# Fitting a minibinder to the helices of TolC

The binder covers a long helical surface of TolC, an outer membrane channel protein from Pseudomonadota. Nonpolar side chains run along this surface, interspersed with charged and polar ones, and the 72-residue binder lays two helices against it. Every structure and every effect on binding described here is computed by a prediction model, and none is measured.

Target sequence: MRQAVAESERAREALEAAQLELGSRVYEQYRAMTEGALRISALEQAVRSAEQVVKSSRMSFKGGVRSIVDVLNAEQQHVTALRDLAQARYAYLLAQVRLQSLAGKDRWATVDQANAYLTP

Starting binder sequence: DKKLKKAIKVAEEVEELFEEINELLEEREEVEEDGDIEDPEEKLEKLEKLDKKIAKLANEILDKIDKAIKIL

Predicted structure:
């Protein structure tokens, strides 16, 4: 009798720990998506700005006003901005995949069901 | 589950494309530091070819990601 009660309590405590861990991971992915959207928007603007700097630097170089180093730096900034944008969108995709994996498993339904028993 | 497997495959392809971009960025740095290229217009032309390849790969990554997000 006491052993069965102790096993029941350990099972309940293990379920509660799993619930907290799952909730923490869902929150982390949700936050990553929210922050990722802001980062993507900023990087889209950075790419557009870098494109204009490249165009301006090339015109100034042809006009003799700027050096080849200025053109090279502008072009490097543009390709770096493109890579950063691609990386930010990739991070967003990964966060969405992880969140849907968490939401699509029976674990999510199980957590909701267990929470109903634990909360009024 | 099938949608998640497709997204994971896209992620693997994207990671390979990022590795290619990183290699091109390293090559770009080598050309920029190459003292044997004394003609500024020749150096600019070589760097522009590399930058075009990098931009093409970055845009390919963006396209693959956009399609994967629509599937999800």
């Amino acid at each position: 009798m006491r052993q069965a009660v102790a096993e029941s309590e350990r099972a309940r405590e293990a379920l509660e720990a799993a619930q907290l861990e799952l909730g923490s991971r869902v929150y982390e992915q949700y936050r990553a998506m929210t922050e990722g959207a802001l980062r993507i928007s900023a990087l889209e603007q950075a790419v557009r700005s870098a494109e204009q700097v490249v165009k301006s630097s090339r015109m100034s170089f042809k006009g003799g006003v700027r050096s080849i180093v200025d053109v090279l730096n502008a072009e490097q900034q543009h390709v770096t901005a493109l890579r950063d944008l691609a990386q930010a969108r990739y991070a967003y995709l990964l966060a969405q995949v992880r969140l849907q994996s968490l939401a699509g498993k029976d674990r999510w339904a199980t957590v909701d069901q267990a929470n109903a028993y634990l909360t009024p | 589950d099938k949608k998640l497997k497709k997204a994971i495959k896209v992620a693997e392809e994207v990671e390979e494309l990022f590795e290619e971009i990183n290699e091109l960025l390293e090559e770009r740095e080598e050309v920029e530091e190459d003292g044997d290229i004394e003609d500024p217009e020749e150096k600019l032309e070589k760097l522009e070819k590399l930058d075009k390849k990098i931009a093409k790969l970055a845009n390919e990554i963006l396209d693959k990601i956009d399609k994967a997000i629509k599937i999800l």

Each mutant is built from and compared with the parent, meaning the best design up to that point. Replacements are always in the binder.

## Around the target's R89 and V97

Binder L62, in helix 2, rests against target L85, A86 and R89. Is L62P predicted to be harmful or helpful to the complex?

Result: Very harmful. The model can no longer place the binder reliably. Proline lacks the backbone NH that a helix needs for hydrogen bonding, so it probably distorts helix 2. The parent stays.

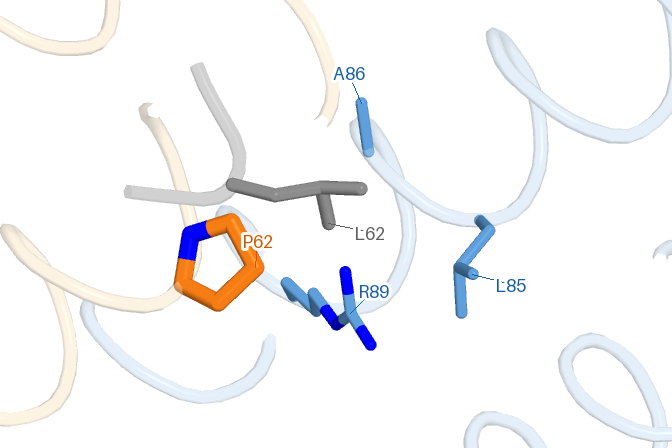
L62P near target L85, A86 and R89, with the old side chain in gray, the new one in orange and target residues in blue. Only one of the repeated predictions is pictured each time, with dashes for its possible hydrogen bonds; the description keeps to bonds found in a majority of the models.

Binder L4, at the start of helix 1, lies against target V97 and S101. Is predicted binding stronger or weaker with L4H?

Result: Much weaker, and no dependable binding arrangement emerges. A polar ring is probably a poor substitute for leucine beside the nonpolar V97. Leucine is kept.

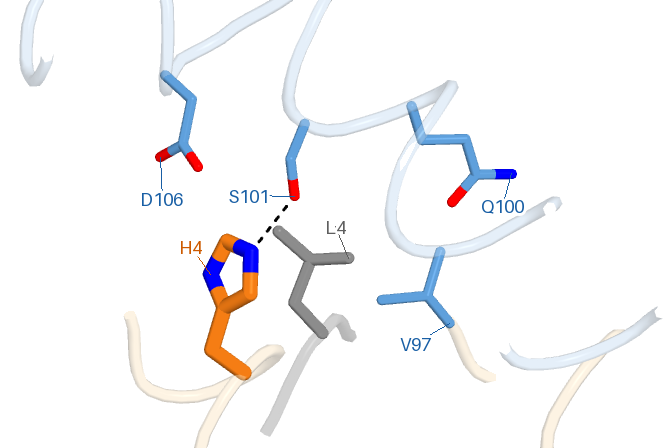
L4H with target V97, Q100, S101 and D106.

Binder I69, near the end of helix 2, touches target Y92. Would I69L be an upgrade for predicted binding?

Result: Yes, an upgrade. Leucine keeps Y92 and also reaches target L93 and Q96, although binder I54 loses touch with target V79. Branching farther from the backbone may help the side chain spread over this patch, and it also suits a helix. This mutant becomes the parent.

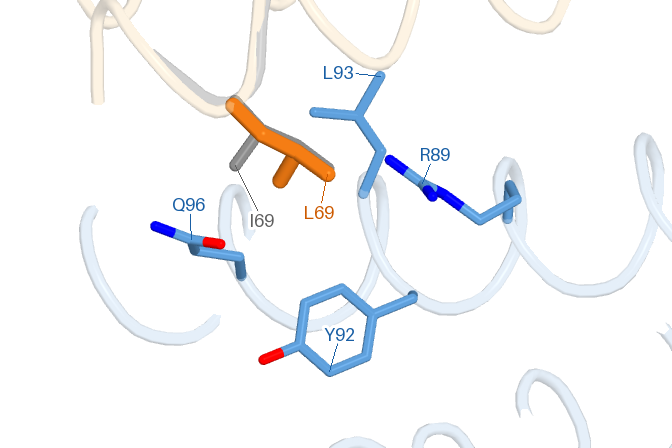
I69L with target R89, Y92, L93 and Q96.

## The central stretch, from target E75 to Q87

Binder D51, in helix 2, touches target V79 and sits near the like charge of target E75. What would you expect D51K to do to binding strength, if anything?

Result: Probably weaken it, according to the model. Lysine forms a salt bridge with E75, hydrogen-bonds to target H78 and still touches V79, while binder I54 regains V79. These contacts look favorable and do not explain the loss. Aspartate stays.

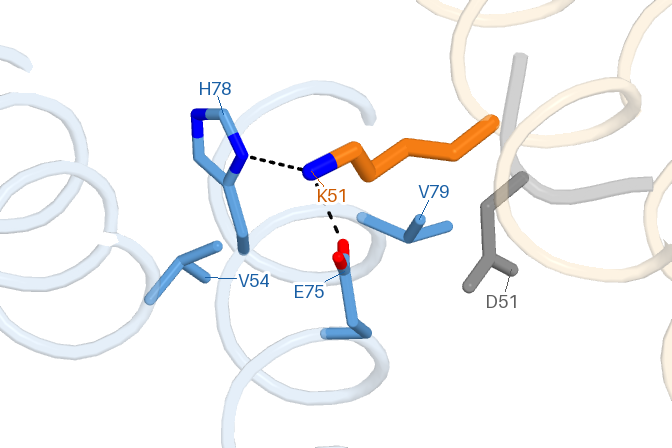
D51K with target V54, E75, H78 and V79.

Binder I61, in helix 2, meets target A86. Does I61V damage predicted binding?

Result: It does; binding is expected to suffer. Valine still meets A86, so the contacts offer no clear cause. The smaller side chain may fill the space less snugly. The parent is unchanged.

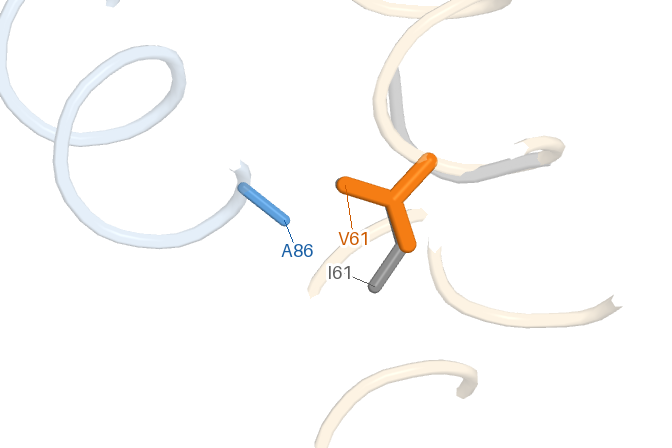
I61V beside target A86.

In helix 1, binder R28 lies against target Q76 and binder E32 just grazes it. In helix 2, binder L62 touches target L85, A86 and R89. Is R28H/E32K/L62E predicted to be harmful or helpful?

Result: Helpful, and all three replacements are carried forward. H28 hydrogen-bonds to target E75 and touches V79, while K32 only brushes target L72, N73 and Q76. E62 forms a salt bridge with R89, though it also approaches the like charge of target E44. Elsewhere, binder F18 trades target Y90 for R83, and binder E15 loses its hydrogen bond to Y90. The new polar pairings may outweigh the losses, but no single replacement can be credited.

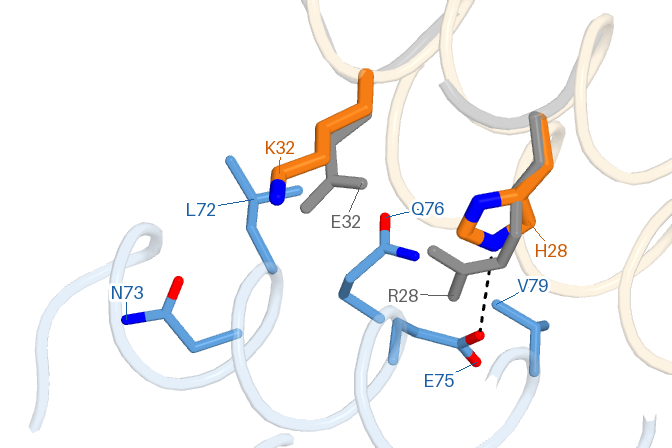
R28H/E32K near target L72, N73, E75, Q76 and V79, with the old binder laid onto the new pose.

Binder E48, in helix 2, makes only glancing contact with target R58 and E75 in this parent. Is predicted binding stronger or weaker with E48N?

Result: Much weaker. Asparagine merely skims R58, and contacts shift elsewhere, with binder F18 moving from target R83 back to Y90. Such faint local contacts hardly explain so large a drop. Glutamate may offer longer-range attraction to R58, or support the helix better than asparagine does. It is retained.

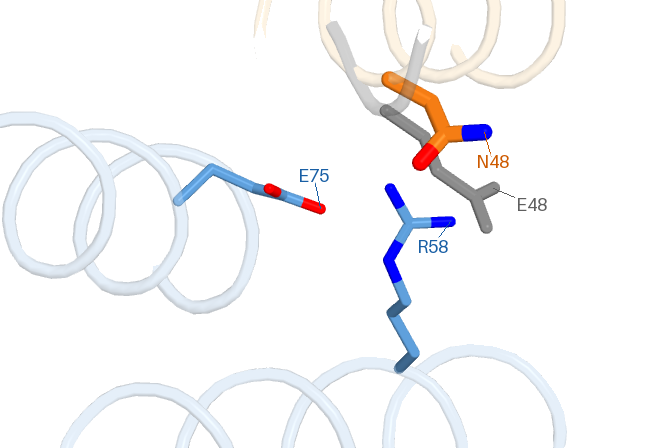
E48N with target R58 and E75.

Binder L25, in helix 1, leans on target V79 and R83. Would L25V be an upgrade for predicted binding?

Result: Yes, an upgrade. Valine keeps R83 and gives up V79, while binder K32 settles against target L72. A shorter side chain may let this part of the helix seat more comfortably. This mutant is the new parent.

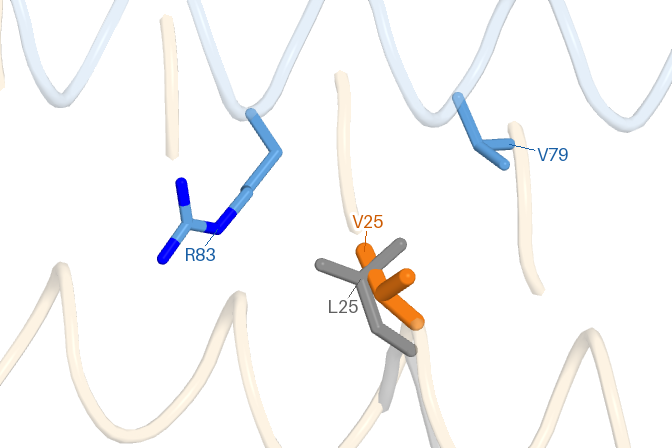
L25V with target V79 and R83.

Binder F18, in helix 1, spans target R83, A86 and Q87. What would you expect F18A to do to binding strength, if anything?

Result: Probably nothing; the prediction is about level. Alanine scarcely reaches Q87. Binder I61 closes in on target A86 and R89, and binder N22 exchanges its hydrogen bond to R83 for simple contact. These neighbors may compensate for the missing ring. With no gain, the parent keeps F18.

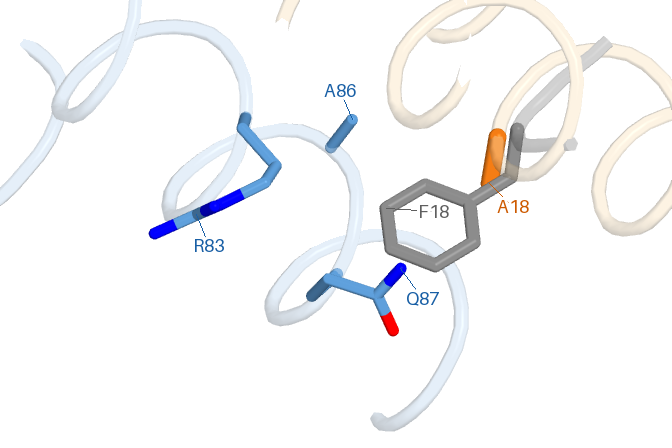
F18A with target R83, A86 and Q87.

## Along the target's nonpolar side chains

Binder L4 still lies against target V97 and S101. Does L4D damage predicted binding?

Result: It does; the modelled binding suffers. Aspartate only grazes target Q100, and binder I8 also loses V97. Together with the histidine mutant, this suggests that V97 favors a nonpolar partner. L4 stays.

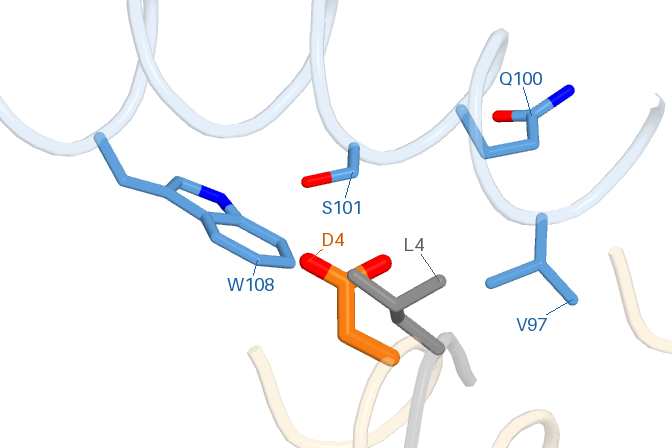
L4D with target V97, Q100, S101 and W108.

Binder A58, in helix 2, is in faint contact with target L82 and R89. Is A58W predicted to be harmful or helpful?

Result: Very harmful. Tryptophan presses against target L82 and L85 and hydrogen-bonds to the L82 backbone. Across in helix 1, however, binder F18 and I21 lose target R83, and binder E15 loses target Y90. The bulky ring seems to gain its own contacts by displacing others. Alanine is kept.

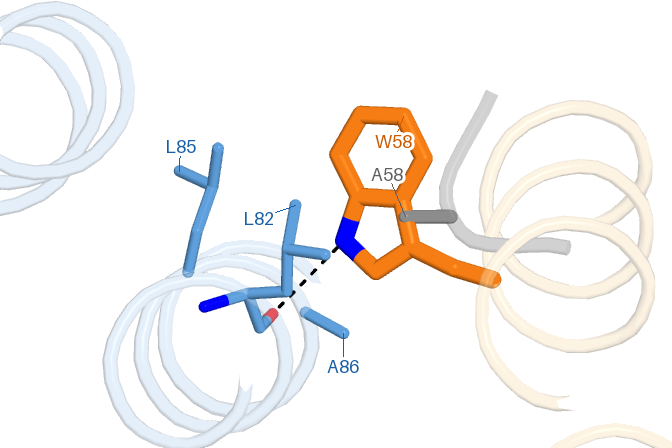
A58W with target L82, L85 and A86.

Along helix 2, binder E48 brushes target R58 and E75, binder I61 now only skims target A86, and binder L69 touches target Y92 and Q96. Is predicted binding stronger or weaker with E48L/I61Q/L69I?

Result: Weaker. L48 lies against R58, and Q61 hydrogen-bonds to the A86 backbone and reaches target R89. I69 keeps Q96 but loses Y92, while binder K32 and K43 both leave target L72. The decline agrees with the earlier preference for leucine at 69, but the three effects cannot be separated. None is carried forward.

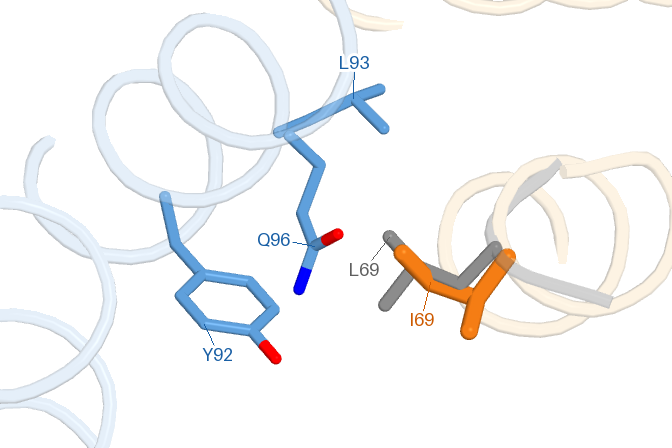
L69I with target Y92, L93 and Q96.

## The patch at target H78 and the surface on either side

In the current parent, binder D51 touches target E75, H78 and V79 and hydrogen-bonds to H78, still facing the like charge of E75. Would D51H be an upgrade for predicted binding?

Result: No, a downgrade. Histidine keeps those partners and the hydrogen bond, and adds target V54. Binder E48 gains a salt bridge with target R58, but binder H28 loses its hydrogen bond to E75, and binder L44 loses target F61 and a backbone hydrogen bond to R58. The ring may unsettle its surroundings more than it helps. D51 stays.

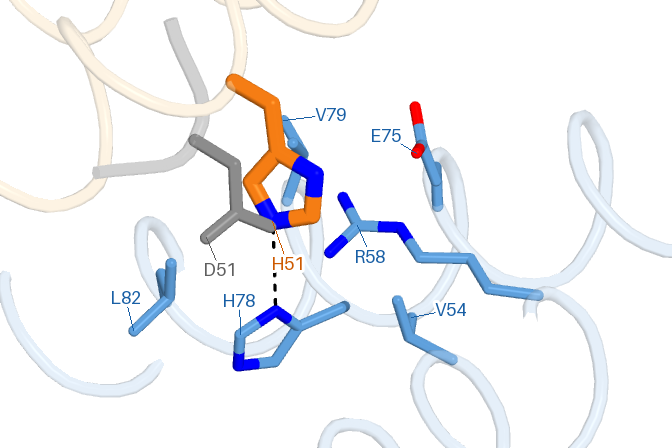
D51H with target V54, R58, E75, H78, V79 and L82.

Binder F18 covers target R83, A86 and Q87, binder K43 in helix 2 touches target L72, and binder I61 skims target A86. What would you expect F18A/K43R/I61V to do to binding strength, if anything?

Result: Probably weaken it greatly, by the model's account. A18 has no lasting contact with the target, R43 keeps L72, and V61 meets A86 and R89. Binder N22 loses its hydrogen bond to R83. F18A alone was tolerated, so shrinking both side chains near A86 may remove too much bulk, although a role for K43R cannot be excluded. The parent stands.

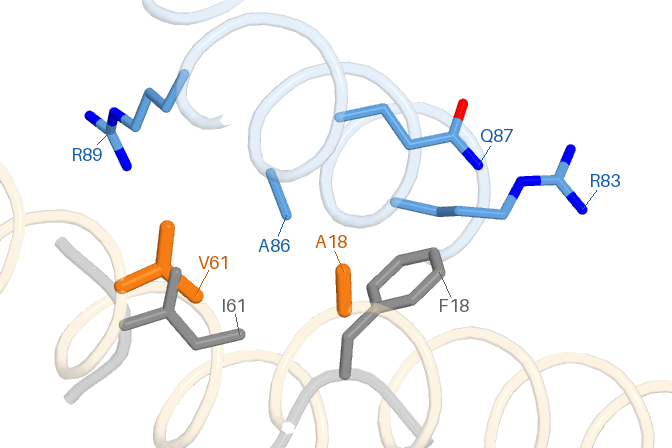
F18A/I61V with target R83, A86, Q87 and R89.

Binder E33, in helix 1, has no consistent contact with the target. Does E33N damage predicted binding?

Result: It doesn't; the prediction is stable. Asparagine also stays clear of the target, which probably explains why the replacement matters little. It is not adopted.

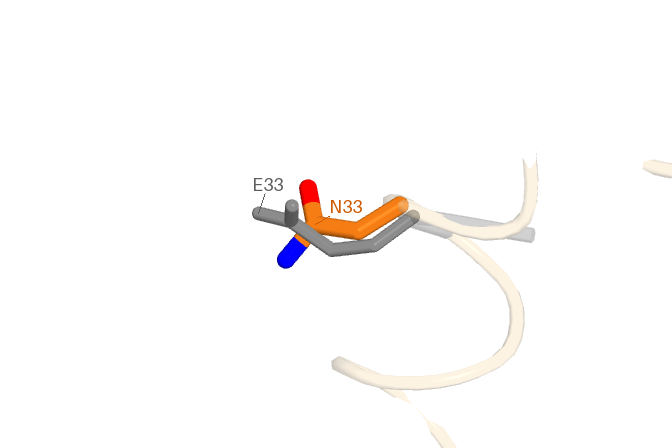
E33N, with no target residue close enough to be drawn.

Binder D51 sits against target E75, H78 and V79, binder I54 against target V79 and L82, and binder I61 just within reach of target A86. Is D51M/I54V/I61W predicted to be harmful or helpful?

Result: Very harmful. The model finds no trustworthy placement, so there are no new contacts to interpret. Crowding by tryptophan, a lost polar partner for H78 or thinner coverage of L82 could each contribute. All three are discarded.

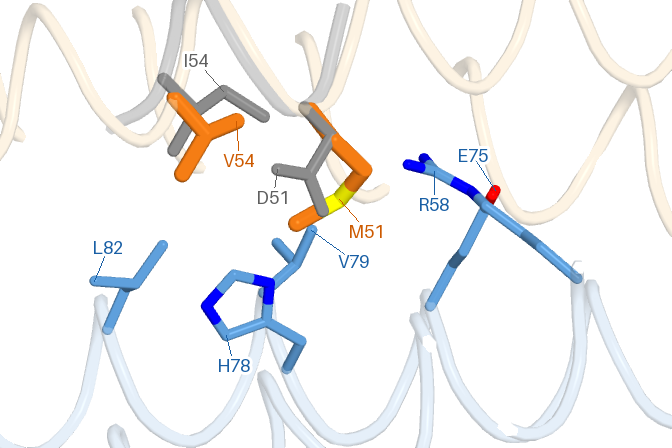
D51M/I54V with target R58, E75, H78, V79 and L82.

Binder D51 has gained its hydrogen bond to target H78 since lysine was first tried there, and remains close to target E75. In this parent, is predicted binding stronger or weaker with D51K?

Result: Neither; about equal. Lysine again forms a salt bridge with E75 and a hydrogen bond to H78. Other hydrogen bonds form and break, and those lost include binder H28 to E75 and binder N22 to target R83. Gains and losses may cancel here. The effect of this replacement appears to depend on the surrounding sequence, yet in neither parent does it help. Aspartate remains.

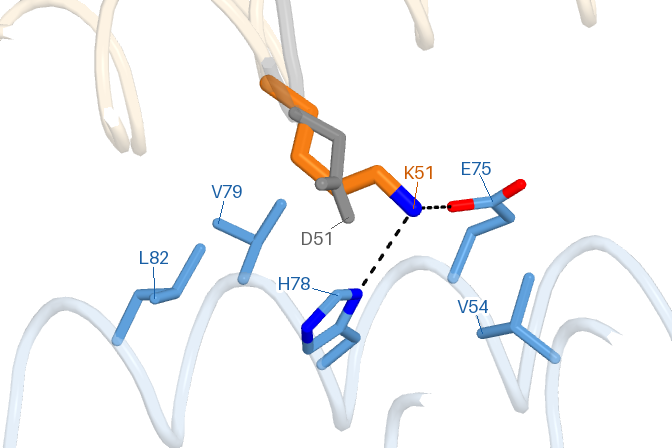
D51K with target V54, E75, H78, V79 and L82.

Binder E15, in helix 1, rests against target Y90. Would E15K be an upgrade for predicted binding?

Result: No, more of a wash. Lysine rests against Y90 too, suggesting that the side chain's carbon stem matters more here than the sign of its charge. E15 is kept.

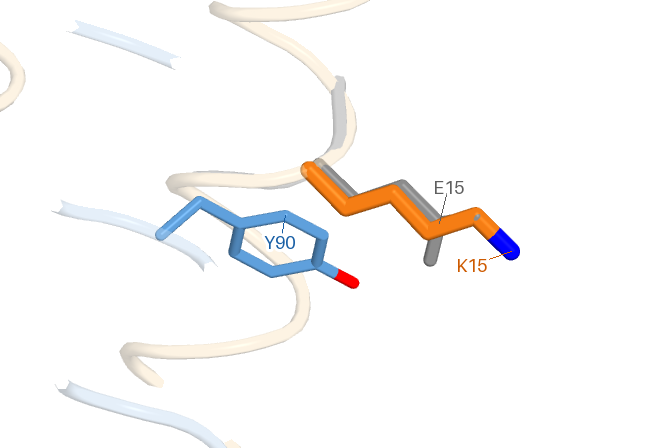
E15K beside target Y90.

## The whole interface

The best design overall carries L25V/R28H/E32K/L62E/I69L. Its predicted binding is far better than that of the starting design, and the model is confident in its interface.

Final binder sequence: DKKLKKAIKVAEEVEELFEEINELVEEHEEVKEDGDIEDPEEKLEKLEKLDKKIAKLANEIEDKIDKALKIL

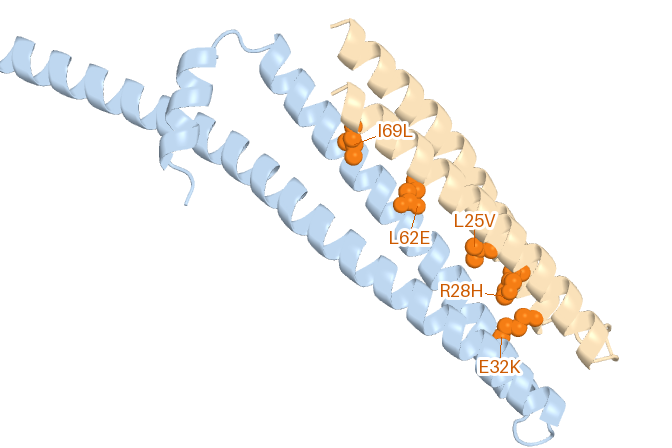
The final complex, with the target in pale blue, the binder in pale orange and the side chains that differ from the start as orange spheres.

The predictions favor nonpolar coverage at the end of the site near the binder's termini: leucine at binder position 4 against target V97, and leucine at 69 against target Y92 and Q96. At the opposite end, binder L44 covers target F61, I68 and V71, though it was never varied.

In the middle, the predictions favor closely sized side chains: valine at binder position 25 beside target R83, alanine over tryptophan at 58, and isoleucine over valine at 61. The ring at 18 is dispensable on its own, the charge at 15 can be reversed, and position 33 accepts asparagine.

For the target's charged residues, the favored design offers H28 to target E75 and E62 to target R89, a pair of replacements tested only together with K32. It also keeps binder E48 near target R58 and binder D51 beside target H78, where neither lysine nor histidine improves the prediction.

The modelled results argue against proline within helix 2, polar residues at position 4, asparagine at 48 and large rings wedged against target L82. They also advise judging an added salt bridge or hydrogen bond by what happens to the whole interface.